# Substitutions in a minibinder against anthranilate synthase II

The target is bacterial anthranilate synthase II. Its binding site combines a helical surface with neighbouring loops and strands, where exposed hydrophobic side chains lie among polar groups.

Target sequence: MNALLIDAFDSFVYVVKNYVDLLGVDTTIVRVNRLDGVDPLAYDAVILGPGPGRPEDCGYLEVLERVAGRKPVFGICLGMQAIVRYAGADVVRASSRQHGKVSLIRNDGKGCFTGLPDTFEVTRYRSPVADEASSEAASDLEVSARSLLDGYVMGLRNTRVPMEGVQFRPESIGSQYGHQLIGNFFDQYCSR

Starting minibinder, 87 residues: SKKRRRKARKKLMKFARKEGLSEEKLAELQEWLEEIANIEELDTEDAIKNMASELAILKYGYEDEDEDEDSEAYKKLVAFAREVVAQ

The binder meets this site with helices 2 and 3 and the loop after each. Every variant is compared with its parent, the best design so far. All structures and outcomes here come from computation rather than experiment.

## I57E

Binder I57, in helix 3, rests against target G100 and V102. What happens with glutamate in its place?

Result: The modelled interface deteriorates sharply, and the binder cannot be placed reliably. A charge is probably costly where a nonpolar side chain lay against the target.

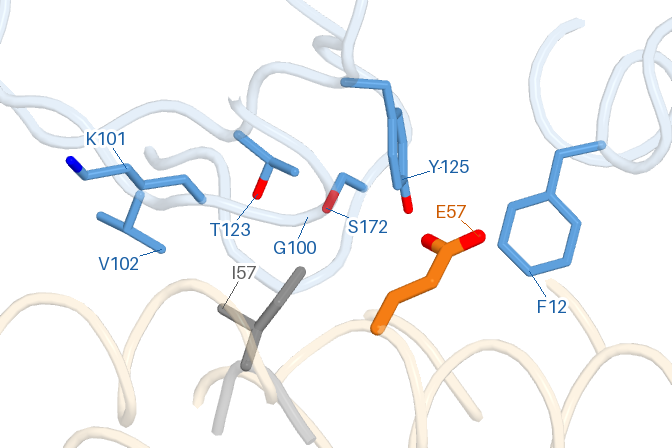
I57E laid onto the parent's pose, with the old side chain gray, the new one orange and target residues, including G100 and V102, blue. Here and below, any dashes link polar atoms that lie close in one sampled model; the text counts only contacts that most of the models share.

## E35M and Y62D

In helix 2, binder E35 contacts target L22 and hydrogen-bonds to H179, while binder loop residue Y62 lies against target K101. How do methionine and aspartate compare?

Result: The modelled interface improves, and this variant becomes the parent. In a shifted pose, M35 meets target V15 and N18, and D62 grazes V102. Binder W32 and I39 gain contact with target V15, and binder E41 forms a salt bridge to K17, although binder K25 and L42 lose contacts. Better hydrophobic packing may contribute, but neither substitution is tested alone.

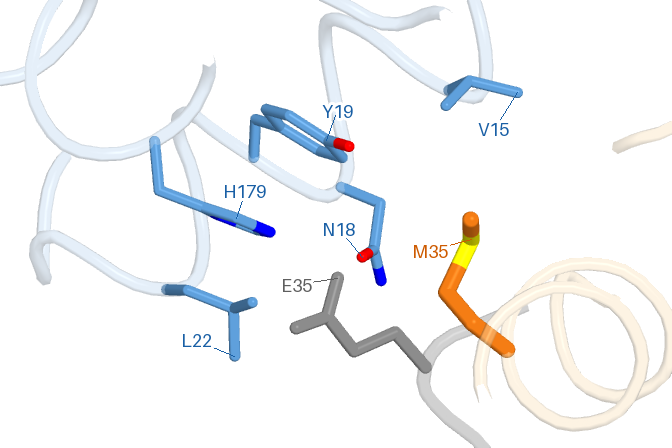
E35M beside target V15, N18, L22 and H179.

## L58Y and D68H

Binder L58, in helix 3, touches target I173, and binder D68, in the following loop, hydrogen-bonds through its backbone to target R97. What do tyrosine and histidine do here?

Result: Together they make the modelled interface deteriorate. Y58 still touches I173, while H68 has no lasting target contact. Tyrosine may fit less neatly than leucine, but the two effects cannot be separated.

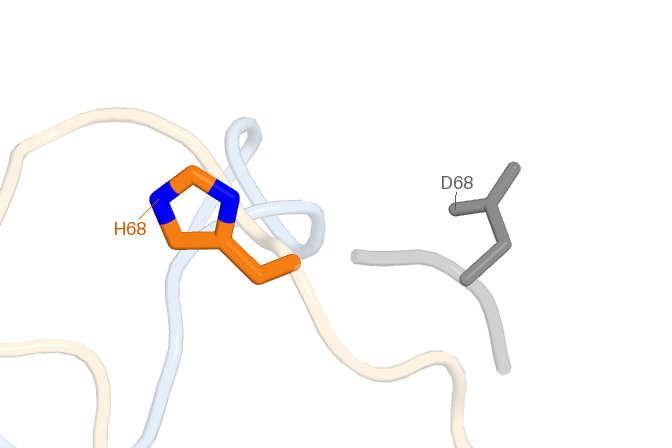
D68H, with the parent laid onto the new pose and no target residue near enough to draw.

## I36Y

Binder I36 sits in helix 2 against target V15. How does tyrosine fare there?

Result: There is a large deterioration in the modelled interface, with no dependable pose. The aromatic ring is probably too bulky for the space between the helices.

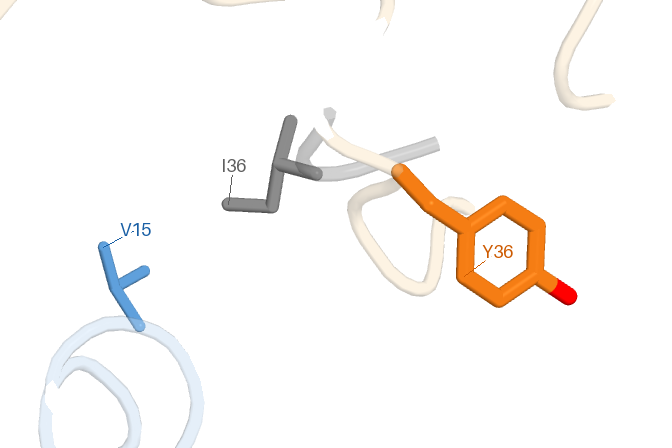
I36Y laid onto the parent's pose near target V15.

## W32L

From helix 2, binder W32 contacts target F12, V15 and I173 and hydrogen-bonds to the backbone of E171. What follows from substituting leucine?

Result: The modelled interface deteriorates. L32 reaches only I173, binder E54 loses its hydrogen bonds to target Y125 and S172, and binder E41 loses its salt bridge. Leucine is smaller and lacks the indole NH, so it probably cannot brace this region as tryptophan does.

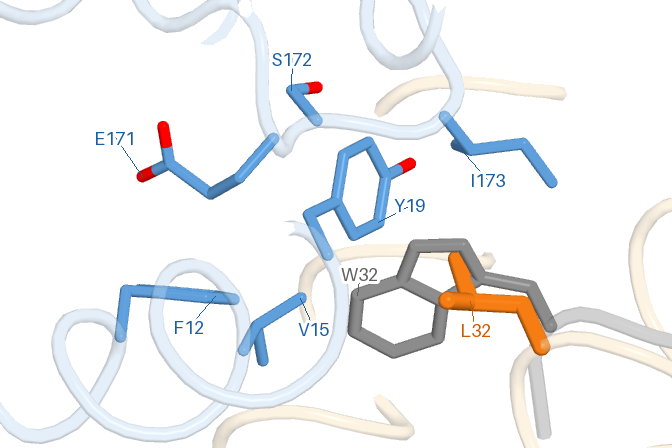
W32L among target F12, V15, E171 and I173.

## E67D

Binder loop residue E67 brushes target R97 and Q98. Does shortening it to aspartate matter?

Result: The modelled interface is essentially unchanged, and the parent is kept. D67 makes no persistent target contact, suggesting that the original touch contributes little.

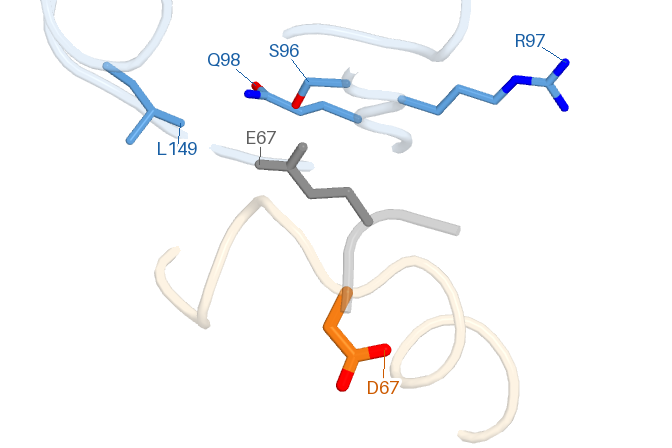
E67D near target R97 and Q98.

## M51L

Binder M51, in helix 3, has no consistent target contact in the parent. What is the effect of leucine?

Result: With leucine, the modelled interface deteriorates. L51 grazes target F12 and the pose shifts. Binder M35, I36 and N50 gain contacts, but binder I39 loses target Y14 and V15, and binder E41 also loses Y14. The branched side chain may act indirectly, by altering how the binder's helices sit together.

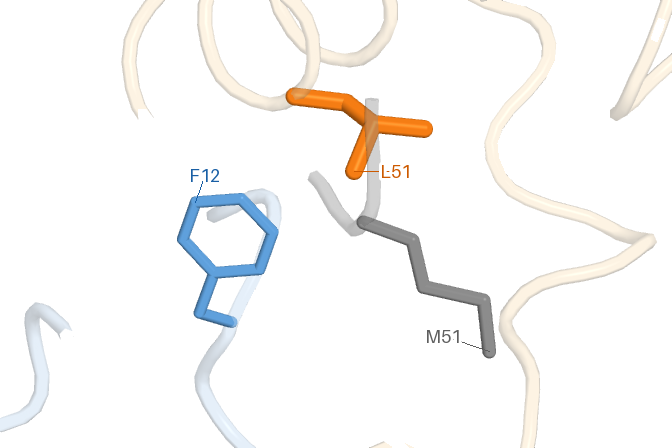
M51L near target F12, with the parent laid onto the new pose.

## I57E with M35 and D62 present

In the current parent, binder I57 lies against target G100, T123 and Y125. How does glutamate behave in this setting?

Result: Again the modelled interface deteriorates greatly, leaving the binder's placement uncertain. The same outcome in both parents suggests that this position is poorly suited to a negative charge.

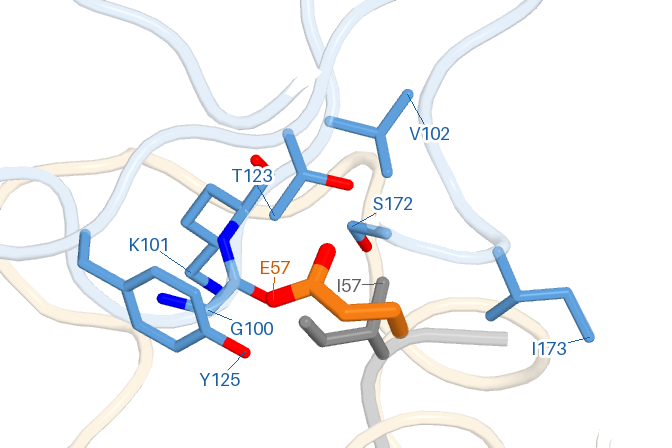
I57E laid onto the parent's pose beside target G100, T123 and Y125.

## L29E

Binder L29, in helix 2, leans on target I173. What if it becomes glutamate?

Result: The modelled interface deteriorates severely, and no trustworthy pose emerges. The hydrocarbon side chain of I173 offers a carboxylate no partner, which probably makes shedding water costly.

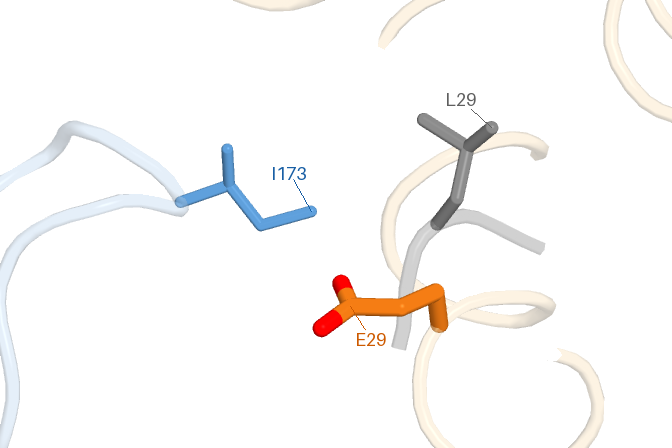
L29E laid onto the parent's pose next to target I173.

## S53W and G61I

Binder S53, in helix 3, lightly contacts target F12 and Y125, and binder loop residue G61 shares a backbone-to-backbone hydrogen bond with target V102. What comes of placing tryptophan and isoleucine there?

Result: The pair causes a steep deterioration of the modelled interface, with no reliable arrangement of the chains. Tryptophan may crowd the target, or isoleucine may restrict a loop shape that glycine allows.

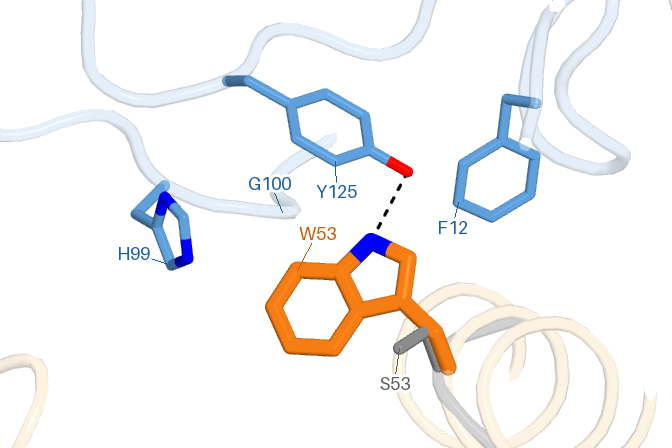
S53W near target F12, H99, G100 and Y125.

## N50Y and E67I

In helix 3, binder N50 hydrogen-bonds to target S11 and contacts F12, while binder E67 skims target R97 and Q98 from its loop. How do tyrosine and isoleucine perform?

Result: The modelled interface deteriorates by a wide margin. Y50 contacts target F12 and V15, I67 meets G100, and binder M35 gains contacts. However, binder W32 loses F12, V15 and its bond to E171. Tyrosine may be displacing tryptophan from that patch, though the paired substitutions leave this unproven.

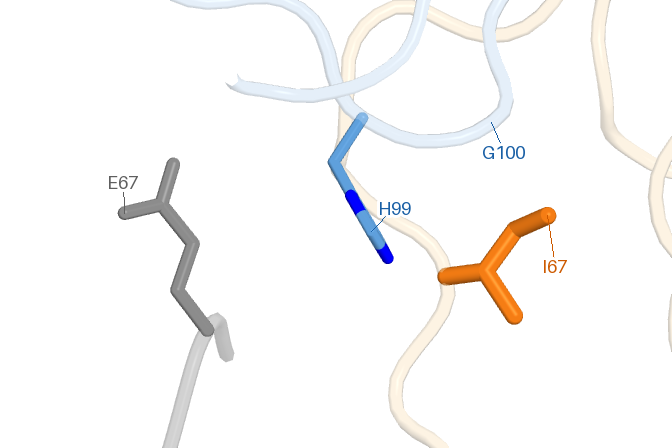
E67I near target H99 and G100, with the parent laid onto the new pose.

## E54W

Binder E54, in helix 3, contacts target F12, S172 and I173, and hydrogen-bonds to Y125, S172 and the I173 backbone. What does tryptophan do in its place?

Result: A major deterioration of the modelled interface follows, and the pose is unresolved. The bulky indole cannot accept hydrogen bonds as a carboxylate does, so the polar network probably breaks.

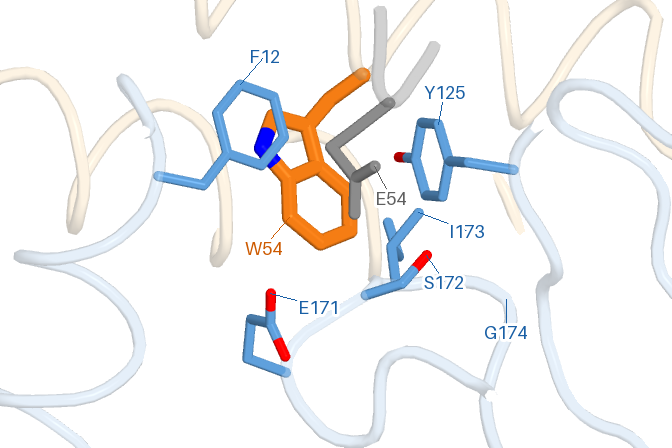
E54W among target F12, Y125, S172 and I173.

## E54K

What if the same binder glutamate, bonded to target Y125, S172 and I173, becomes lysine?

Result: Here too the modelled interface deteriorates heavily, without a credible pose. Lysine is flexible and polar but donates hydrogen bonds, so both replacements point to a need for an acceptor.

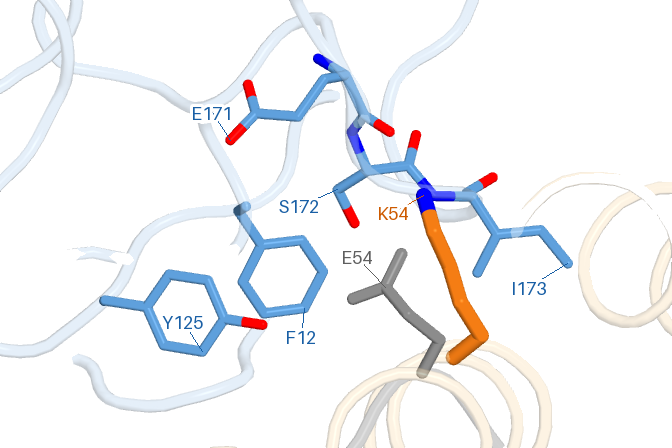
E54K laid onto the parent's pose beside target Y125, S172 and I173.

## I36K

Binder I36 faces target V15 from helix 2. How does lysine compare?

Result: The modelled interface deteriorates drastically, and the binder finds no well-defined position. Taken with I36Y, this suggests a preference for a compact, nonpolar side chain.

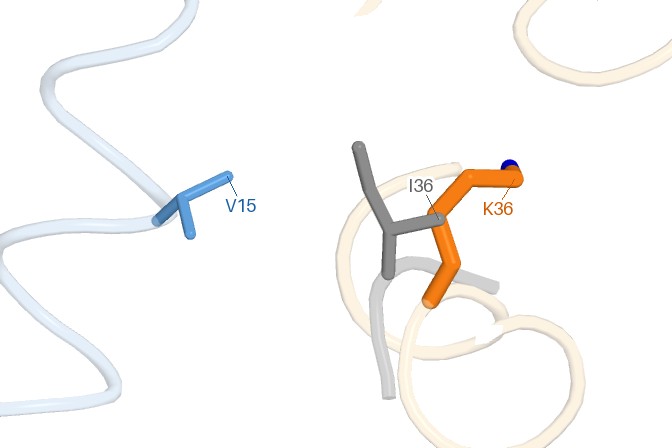
I36K laid onto the parent's pose near target V15.

## D68N

The backbone of binder loop residue D68 hydrogen-bonds to target R97. What happens with asparagine, similar in shape but neutral?

Result: The modelled interface improves, and D68N is carried forward. N68 only brushes target R126. Target K101, meanwhile, gains a salt bridge with binder E65, a backbone hydrogen bond with binder G61, and contact with binder I57, which leaves target G100. The benefit probably comes from the loop settling around K101.

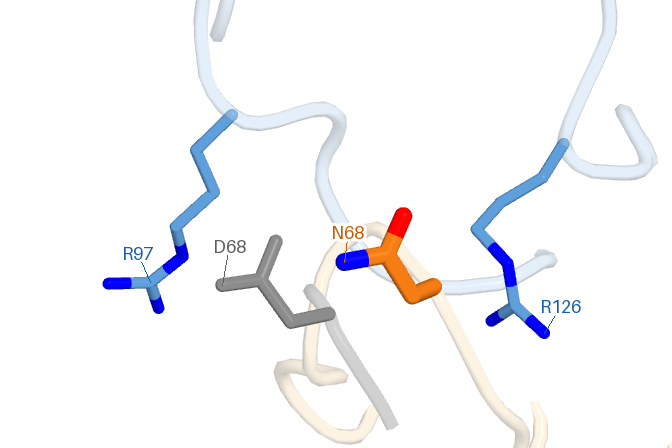
D68N near target R97 and R126.

## D46H and I57S

In helix 3, binder D46 contacts target S11, and binder I57 now contacts target K101, T123 and Y125. What is the effect of histidine and serine?

Result: The modelled interface deteriorates markedly, with no pose that can be trusted. Losing the nonpolar bulk of I57 would fit the I57E outcomes, but D46H may also contribute.

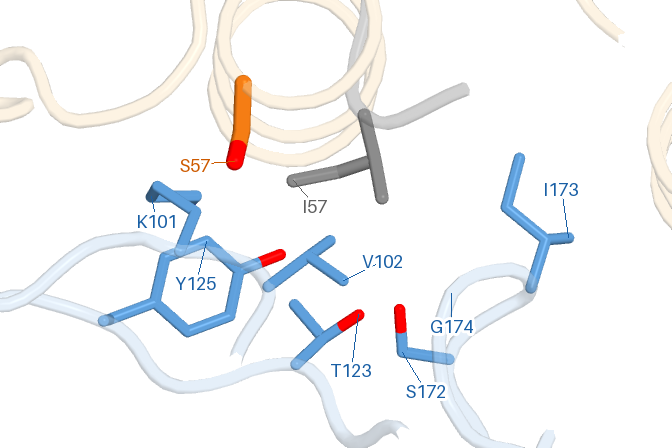
I57S beside target K101, T123 and Y125.

## E28M

Binder E28, in helix 2, just reaches target I173. How does methionine fare?

Result: The modelled interface improves, and the substitution is kept. M28 lies against target G174 and Q176. As the pose shifts, binder E24 hydrogen-bonds to Q176 and binder K25 regains a salt bridge to target E121. Binder M35 trades its packing against target V15 and N18 for a backbone hydrogen bond to N18, and binder E41 loses its salt bridge. A flexible, uncharged side chain probably settles against this target loop more easily than glutamate.

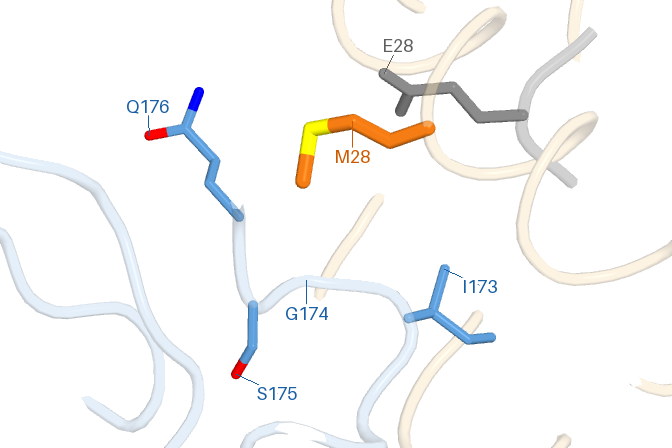
E28M beside target I173, G174, S175 and Q176.

## What the predictions favor

The best design carries E28M, E35M, Y62D and D68N. Its modelled interface is greatly improved over the start and is predicted with confidence.

Final sequence: SKKRRRKARKKLMKFARKEGLSEEKLAMLQEWLEMIANIEELDTEDAIKNMASELAILKYGDEDEDENEDSEAYKKLVAFAREVVAQ

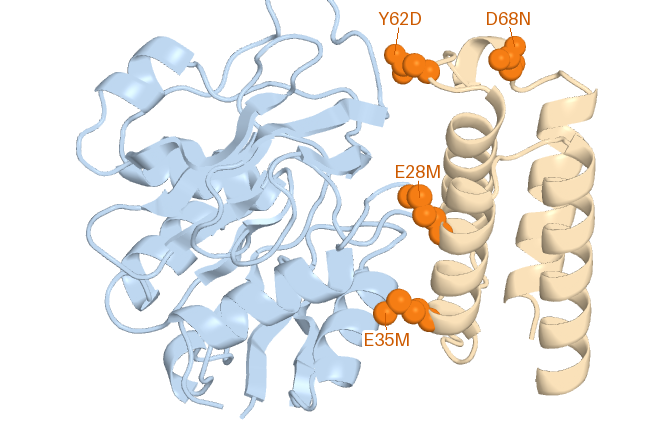
The final complex, with the target pale blue, the binder pale orange and side chains that differ from the start as orange spheres.

The predictions favor hydrophobic cover for target F12, V15 and I173. On the binder, that means tryptophan at 32, which spans the patch and bonds to the target backbone, and aliphatic side chains at 29 and 36. Binder E54 supplies the polar anchor, accepting hydrogen bonds from target Y125, S172 and the I173 backbone. Nearby on the binder, isoleucine is favored at 57, and methionine over leucine at 51.

At the binder's edges, the predictions favor methionine at 28 and asparagine at 68, with a loop that engages target K101. M35 and D62 are supported only as a pair, and the case for keeping binder D46, N50, S53, L58 and G61 also rests on paired substitutions.

The changes to avoid are glutamate at binder positions 29 and 57, lysine or a large ring at 36, a smaller side chain at 32, and loss of the acceptor at 54.